The target is an acyl-CoA thioesterase from Desulfarculaceae.

Target sequence: MSPRASDNRPHPLSLFRFNLEFRPRFSDLDPLGRVSNSRFFTYFEEARLAYLSHLGLSTAGGEERCLLVQRDTCRYQLPVQHHHLVQVYLRTADWGRRSFSFRYVLWLPEEDLLAAEGITKVSCFNPATGRACDLPEEYLAAMRAYERAEGESGD

Starting minibinder sequence: RSSEDLSFAEFEELLFGDVEISLEEAFEQVAELQEKHPRSEVELELEGNIARIYIDGELVYVYRLRR

The two are predicted to dock like this:
Amino acid sequence: MSPRASDNRPHPLSLFRFNLEFRPRFSDLDPLGRVSNSRFFTYFEEARLAYLSHLGLSTAGGEERCLLVQRDTCRYQLPVQHHHLVQVYLRTADWGRRSFSFRYVLWLPEEDLLAAEGITKVSCFNPATGRACDLPEEYLAAMRAYERAEGESGD
Amino acid sequence: RSSEDLSFAEFEELLFGDVEISLEEAFEQVAELQEKHPRSEVELELEGNIARIYIDGELVYVYRLRR
């Protein structure tokens, strides 16, 4: 029915400058004709890969340091149907020495509604030792610069 | 490290570690909860081999995920 325009809160998408847009595939649907709950995590994963690619960063192996999903959370608010246009907005946040988070909003632009929220905590580890290690400085620098440019309005 | 120094996460594992489900079963549980609680927000959190399900921000289930 109505968004909460009277709340004076920022629009849910105001902190996001990156998204993917698509329609669900038939194979994403559960027997009730809705996008299955597991597919929301798949959508978030596709968005992560696109985001890192956009910044010229890789999640693939071949480095001494691997990125590992430590925690992956989805809060389901509205069912998503086959006919919906879907936008998955994401940003990085909580940048630490050894970890950071992706934050997501799954948006239905034709309905102007939020369907889900998500958080993925990513940690860096050394595959040879199996222990936590520092994130590559290249990753932190690129992600922070990308998110700061959006929020600073100064270009 | 003695058992008296368990972190909260280690304590949860001791209490709930014997209840195992598959990842697919965890998603099915979420779907069932959505049907039973149509006005509630259901949240699924996956960390290591643990699945946690929240309803309206309250933790209601903790499962160990089968390998």

All structures and binding effects described here are computed predictions, not measurements.

## Trial 1: L44E

A quick check on L44E in the binder's first strand: gain, loss, or wash?

Result: A large predicted loss. The binder's Leu44 rests against the target's Phe41 and forms a backbone hydrogen bond with target Cys74. With glutamate there, no reliable binding arrangement emerges, probably because burying a charge against an aromatic ring is costly.

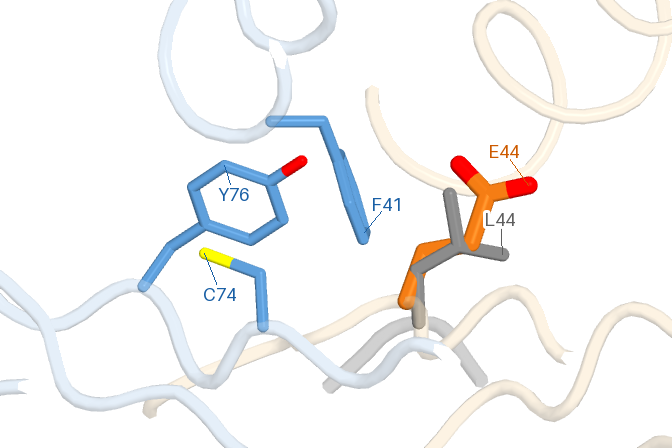
L44E overlaid on the earlier pose, with the old side chain gray, the new one orange, and target Phe41, Cys74 and Tyr76 blue. Each close-up shows one of several predicted models, with close polar atoms joined by dashes; a bond that most other predictions lack is treated as absent in the text.

## Trial 2: E35Q and E47R

Is E35Q in the second helix, paired with E47R in the first strand, an upgrade or a downgrade?

Result: A steep predicted downgrade. Binder Glu35 and Glu47 form salt bridges with target Arg34 and Arg71, respectively. The swaps neutralise one charge and reverse the other, and the binder's placement becomes uncertain. Lost attraction is a plausible cause, though neither swap can be singled out.

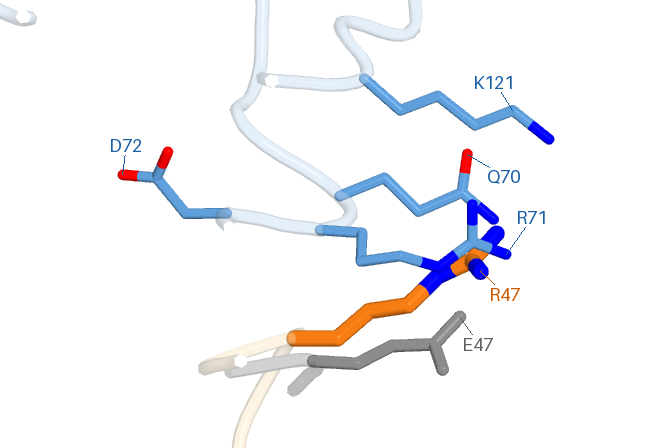
E47R overlaid on the earlier pose, near target Gln70, Arg71, Asp72 and Lys121.

## Trial 3: E45D

Would you expect E45D, in the first strand, to destabilise the complex?

Result: Yes, it is predicted to be strongly destabilised. Binder Glu45 lies along target Arg71 and forms a salt bridge with it. Aspartate keeps the charge but is one carbon shorter, and it yields no convincing complex, which suggests that reach matters.

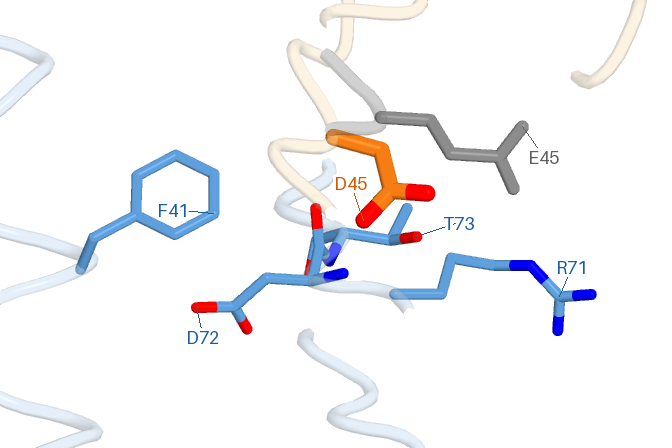
E45D overlaid on the earlier pose, beside target Phe41, Arg71, Asp72 and Thr73.

## Trial 4: E43P

Gain, loss, or wash for E43P, in the same strand?

Result: A large predicted loss. Binder Glu43 touches target Thr73 and forms a salt bridge with target Arg75, whereas the proline variant has no dependable placement. Proline lacks both the charge and a backbone amide hydrogen, and it may distort the strand that pairs with the target.

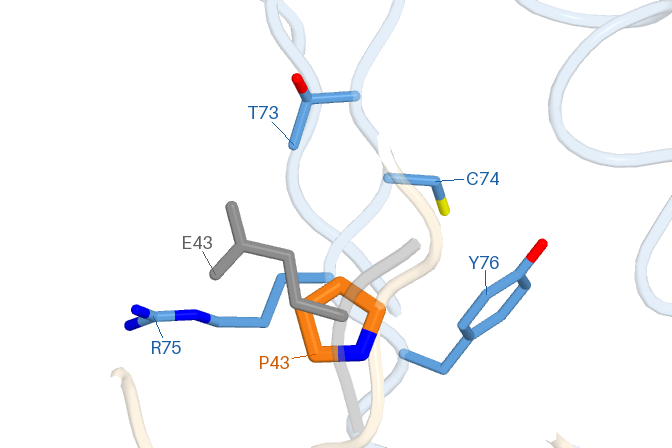
E43P overlaid on the earlier pose, along target Thr73, Cys74, Arg75 and Tyr76.

## Trial 5: L44V

For binding, is L44V in the first strand an upgrade or a downgrade?

Result: A predicted upgrade. Binder Val44 keeps leucine's contact with target Phe41 and the backbone bond to Cys74, and it also meets target Tyr76. Binder Val30 meanwhile trades target Tyr76 for Asn37. Valine is hydrophobic and favors strands, so it may fit this spot more neatly. L44V is carried forward in the best design so far.

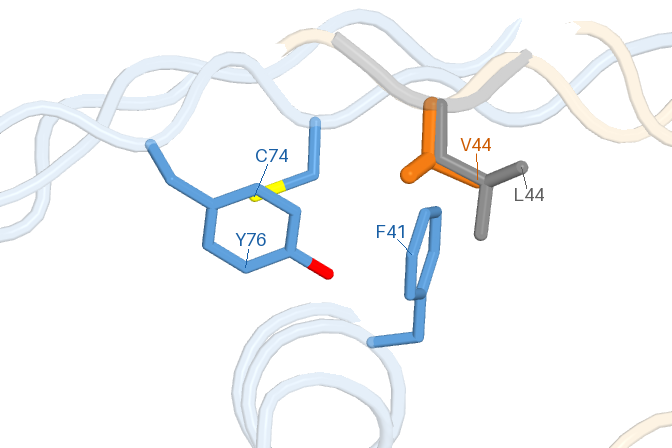
L44V with target Phe41, Cys74 and Tyr76.

## Trial 6: V30F

Would you expect V30F, in the second helix, to destabilise the complex?

Result: Yes, predicted stability falls sharply. Binder Val30 touches target Asn37, and phenylalanine reaches both Asn37 and Tyr76. The added contact does not explain the decline, though the ring may be too bulky for the space.

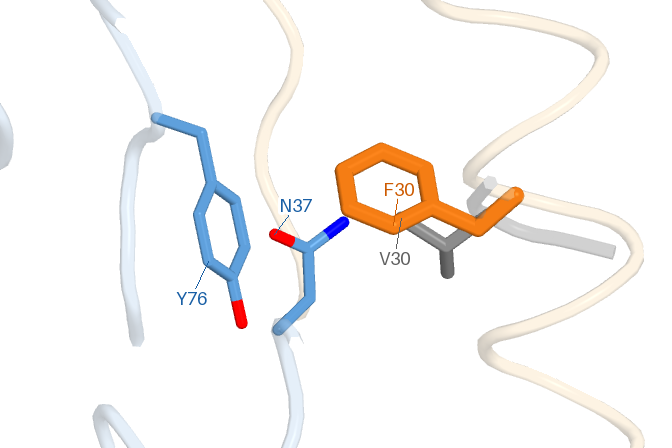
V30F with target Asn37 and Tyr76.

## Trial 7: E45D with Val44

Now that the binder carries Val44, is neighbouring E45D a gain, a loss, or a wash?

Result: Again a large predicted loss. Binder Glu45 still pairs with target Arg71 in the best design so far, and shortening it again leaves the binding arrangement unresolved. The repeat supports the idea that charge alone is insufficient.

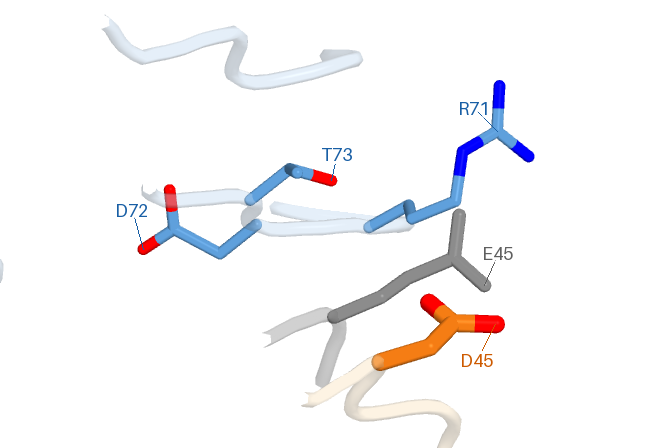
E45D overlaid on the earlier pose, beside target Arg71, Asp72 and Thr73.

## Trial 8: L46R

Is L46R, further along the first strand, an upgrade or a downgrade?

Result: A predicted downgrade. Like leucine, binder Arg46 contacts target Phe41 and bonds to the backbone of target Asp72, and it adds a salt bridge to that aspartate. The bridge apparently fails to repay the loss of a fully hydrophobic side chain beside the ring.

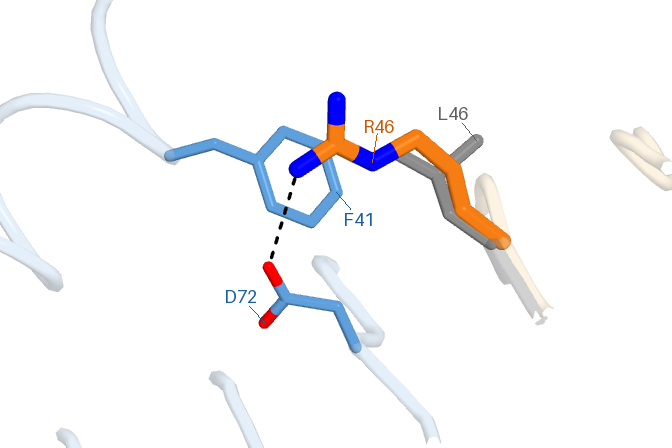
L46R with target Phe41 and Asp72.

## Trial 9: F27L

Would F27L, in the second helix, destabilise the complex?

Result: Yes, severely, according to the prediction. Binder Phe27 nestles against Asn37, Ser38 and Phe41 on a target helix. With leucine, no trustworthy complex appears. Leucine is also hydrophobic, so the ring's size and flat shape probably matter.

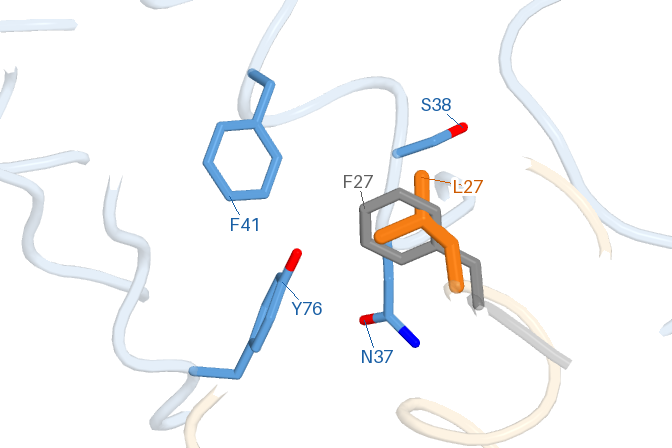
F27L overlaid on the earlier pose, among target Asn37, Ser38, Phe41 and Tyr76.

## Trial 10: F27L and E41K

What about F27L together with E41K, in the loop before the first strand: gain, loss, or wash?

Result: A large predicted loss. Binder Glu41 forms a salt bridge with target Arg75 and a hydrogen bond to the backbone of target Met1. With that charge reversed and the binder's Phe27 ring gone, placement is uncertain. F27L does similar damage alone, so we learn little about lysine.

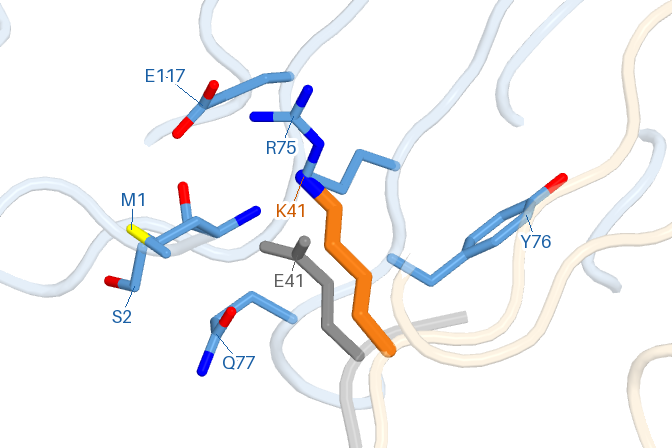
E41K overlaid on the earlier pose, with target residues including Met1, Arg75, Gln77 and Glu117.

## Trial 11: Q34H

Is Q34H, in the second helix, an upgrade or a downgrade?

Result: A predicted downgrade. Binder Gln34 forms a hydrogen bond with target Asn37, which histidine exchanges for contact with target Tyr76. Binder Glu41 also comes near the like-charged target Glu117. The lost hydrogen bond may be worth more than the new packing.

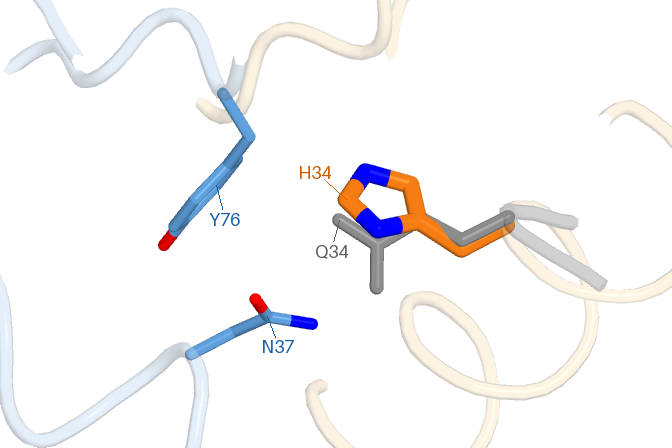
Q34H with target Asn37 and Tyr76.

## Trial 12: Y61H and R67Q

Would you expect Y61H in the third strand, with R67Q at the binder's tail, to destabilise the complex?

Result: No, it is predicted to be stabilised. Neither position makes lasting contact with the target before or after, and binder Glu41 now sits near target Glu117, which should be unfavorable. The contacts do not explain the gain, and neither swap can claim it alone. Both join L44V in the best design so far.

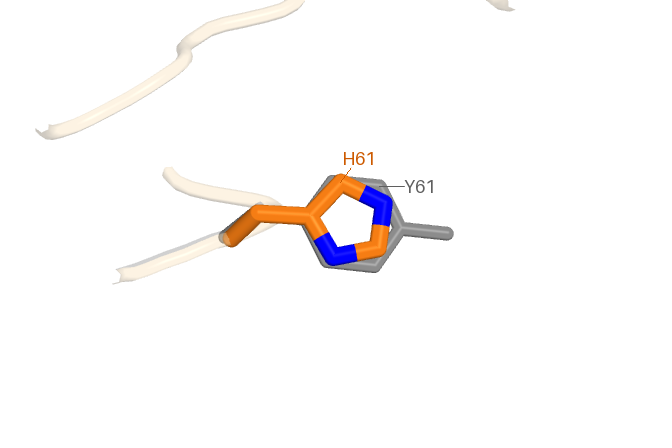
Y61H, with no target residue near enough to draw.

## Trial 13: L14Y

A quick check on L14Y in the first helix: gain, loss, or wash?

Result: A large predicted loss. Neither leucine nor tyrosine at binder position 14 consistently touches the target, so the contacts offer no explanation. The larger, more polar side chain might disturb the binder's own fold.

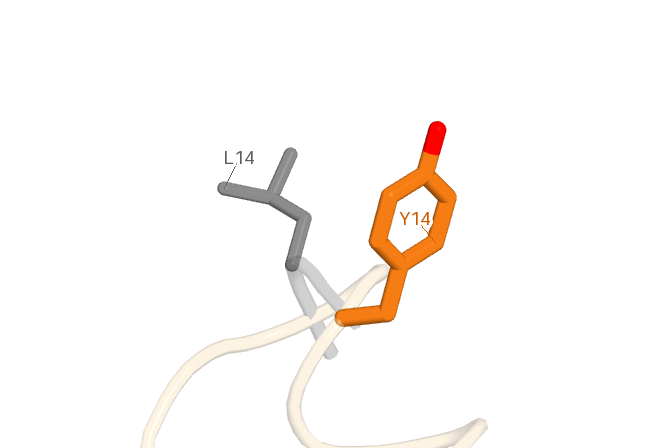
L14Y, with the old binder overlaid on the new pose and no target residue near enough to draw.

## Trial 14: E45Y

Back on the first strand, is E45Y an upgrade or a downgrade?

Result: A steep predicted downgrade. Tyrosine cannot reproduce the salt bridge from binder Glu45 to target Arg71, and the variant finds no clear docking position. Taken with the aspartate trials, this suggests that the position needs both length and negative charge.

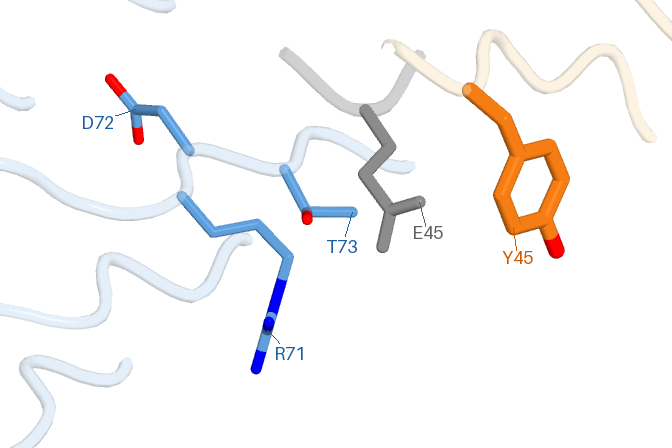
E45Y overlaid on the earlier pose, beside target Arg71, Asp72 and Thr73.

## Trial 15: F27V

Would you expect F27V, in the second helix, to destabilise the complex?

Result: Yes, predicted stability drops greatly. Valine is probably too small to cover target Asn37, Ser38 and Phe41 as binder Phe27 does, and it is less at home in a helix. As with leucine, the binder cannot be placed reliably.

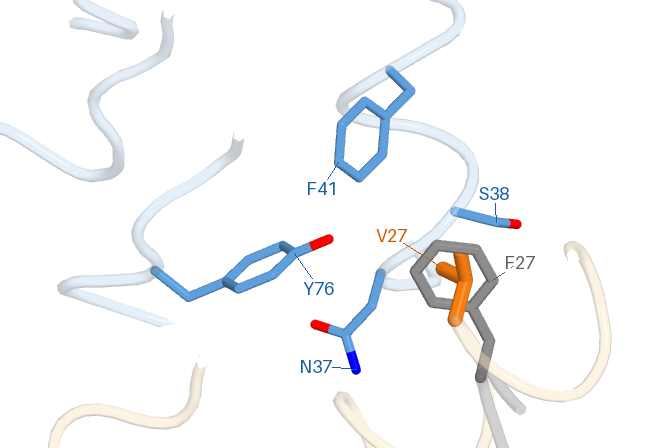
F27V overlaid on the earlier pose, among target Asn37, Ser38, Phe41 and Tyr76.

## Trial 16: V42W

Gain, loss, or wash for V42W, at the start of the first strand?

Result: A predicted loss. Binder Val42 forms a backbone hydrogen bond with target Tyr76. Tryptophan keeps it and also leans on that tyrosine, but binder Val30 loses touch with target Asn37, and binder Glu41 moves away from target Glu117. The big ring may nudge the surrounding interface out of place.

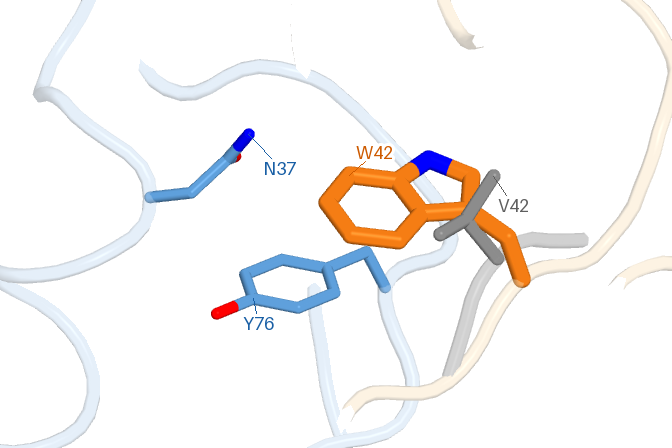
V42W with target Asn37 and Tyr76.

## Trial 17: E43F

Is E43F, next along the strand, an upgrade or a downgrade?

Result: A predicted downgrade. Binder Glu43 now lies against target Thr73 and Arg75. Phenylalanine adds target Cys74, and binder Glu45 gains contact with Thr73. However, binder Glu47 loses its salt bridge to target Arg71, and binder Glu41, though clear of target Glu117, loses a hydrogen bond to target Gln77. Those polar losses may outweigh the extra packing.

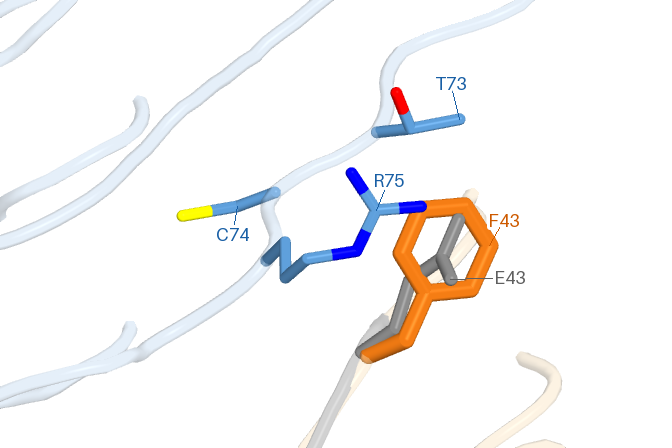
E43F with target Thr73, Cys74 and Arg75.

## Trial 18: F27Y and H61Y

Would F27Y in the second helix, with H61Y in the third strand, destabilise the complex?

Result: Yes, it is predicted to be greatly destabilised, with no credible bound arrangement. F27Y adds a hydroxyl to the ring facing target Asn37, Ser38 and Phe41, while H61Y reverses an earlier swap outside the interface. The hydroxyl may fit poorly, but this trial cannot separate the two effects.

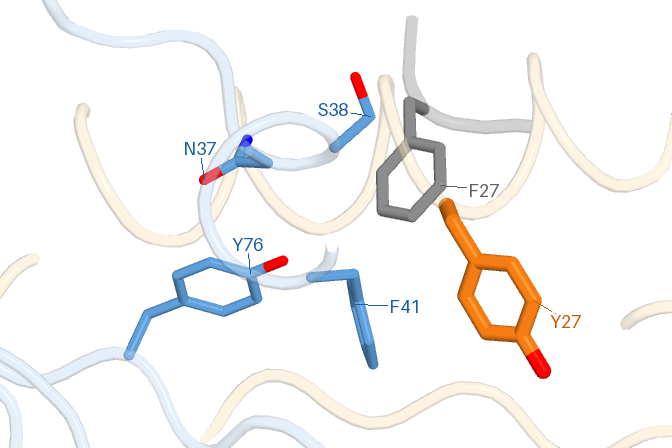
F27Y overlaid on the earlier pose, among target Asn37, Ser38, Phe41 and Tyr76.

## Trial 19: E41V

A quick check on E41V in the loop before the first strand: gain, loss, or wash?

Result: A large predicted gain. Binder Glu41 has a salt bridge to target Arg75 and a hydrogen bond to target Gln77, but sits near the negative target Glu117. Valine gives up those bonds while still resting on Arg75, and binder Val30 regains target Tyr76. Relief from repulsion together with better packing may account for the gain. E41V is kept.

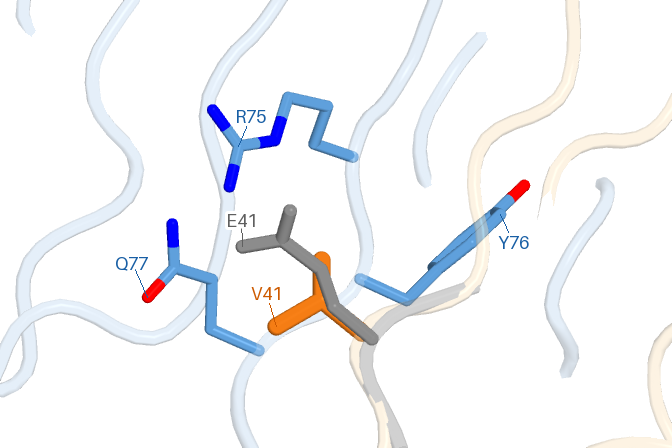
E41V with target Arg75, Tyr76 and Gln77.

## What does this target want?

The best design overall carries E41V, L44V, Y61H and R67Q. It is predicted to bind far better than the starting design, and its interface is modelled with confidence.

Final sequence: RSSEDLSFAEFEELLFGDVEISLEEAFEQVAELQEKHPRSVVEVELEGNIARIYIDGELVHVYRLRQ

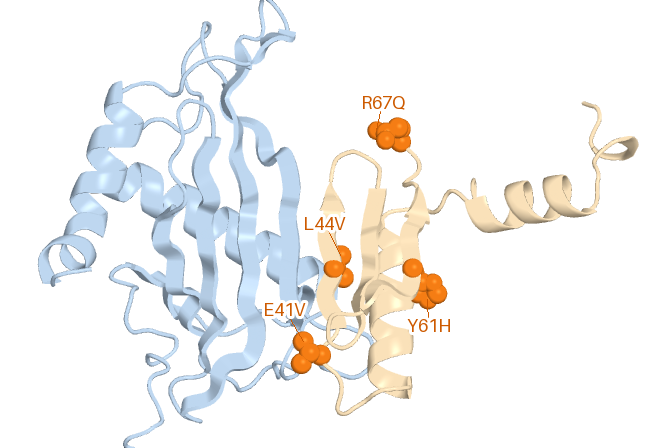
The whole final complex, with the target pale blue, the binder pale orange, and side chains that differ from the start as orange spheres.

The predictions favor a binder strand that pairs with a target strand, through backbone hydrogen bonds from binder positions 42, 44 and 46 to target Tyr76, Cys74 and Asp72. Modest hydrophobic side chains suit these positions: valine at 42 and 44 and leucine at 46, the latter two against target Phe41. The alternating binder positions 43, 45 and 47 do best, among the residues tried, as glutamates facing target Arg75 and Arg71, with the clearest evidence at 45. At binder position 41, valine is preferred to glutamate despite the lost salt bridge.

On the binder's second helix, the predictions favor the Phe27 ring against target Asn37, Ser38 and Phe41, a compact Val30 beside target Asn37 and Tyr76, and Gln34 hydrogen bonded to target Asn37.

They disfavor charge at binder positions 44 and 46, proline or phenylalanine at 43, a shorter or aromatic residue at 45, smaller side chains at 27, histidine at 34, and bulky rings at 30, 42 and even 14, outside the interface. Several swaps add contacts yet weaken predicted binding, so each new contact has to be weighed against what it displaces.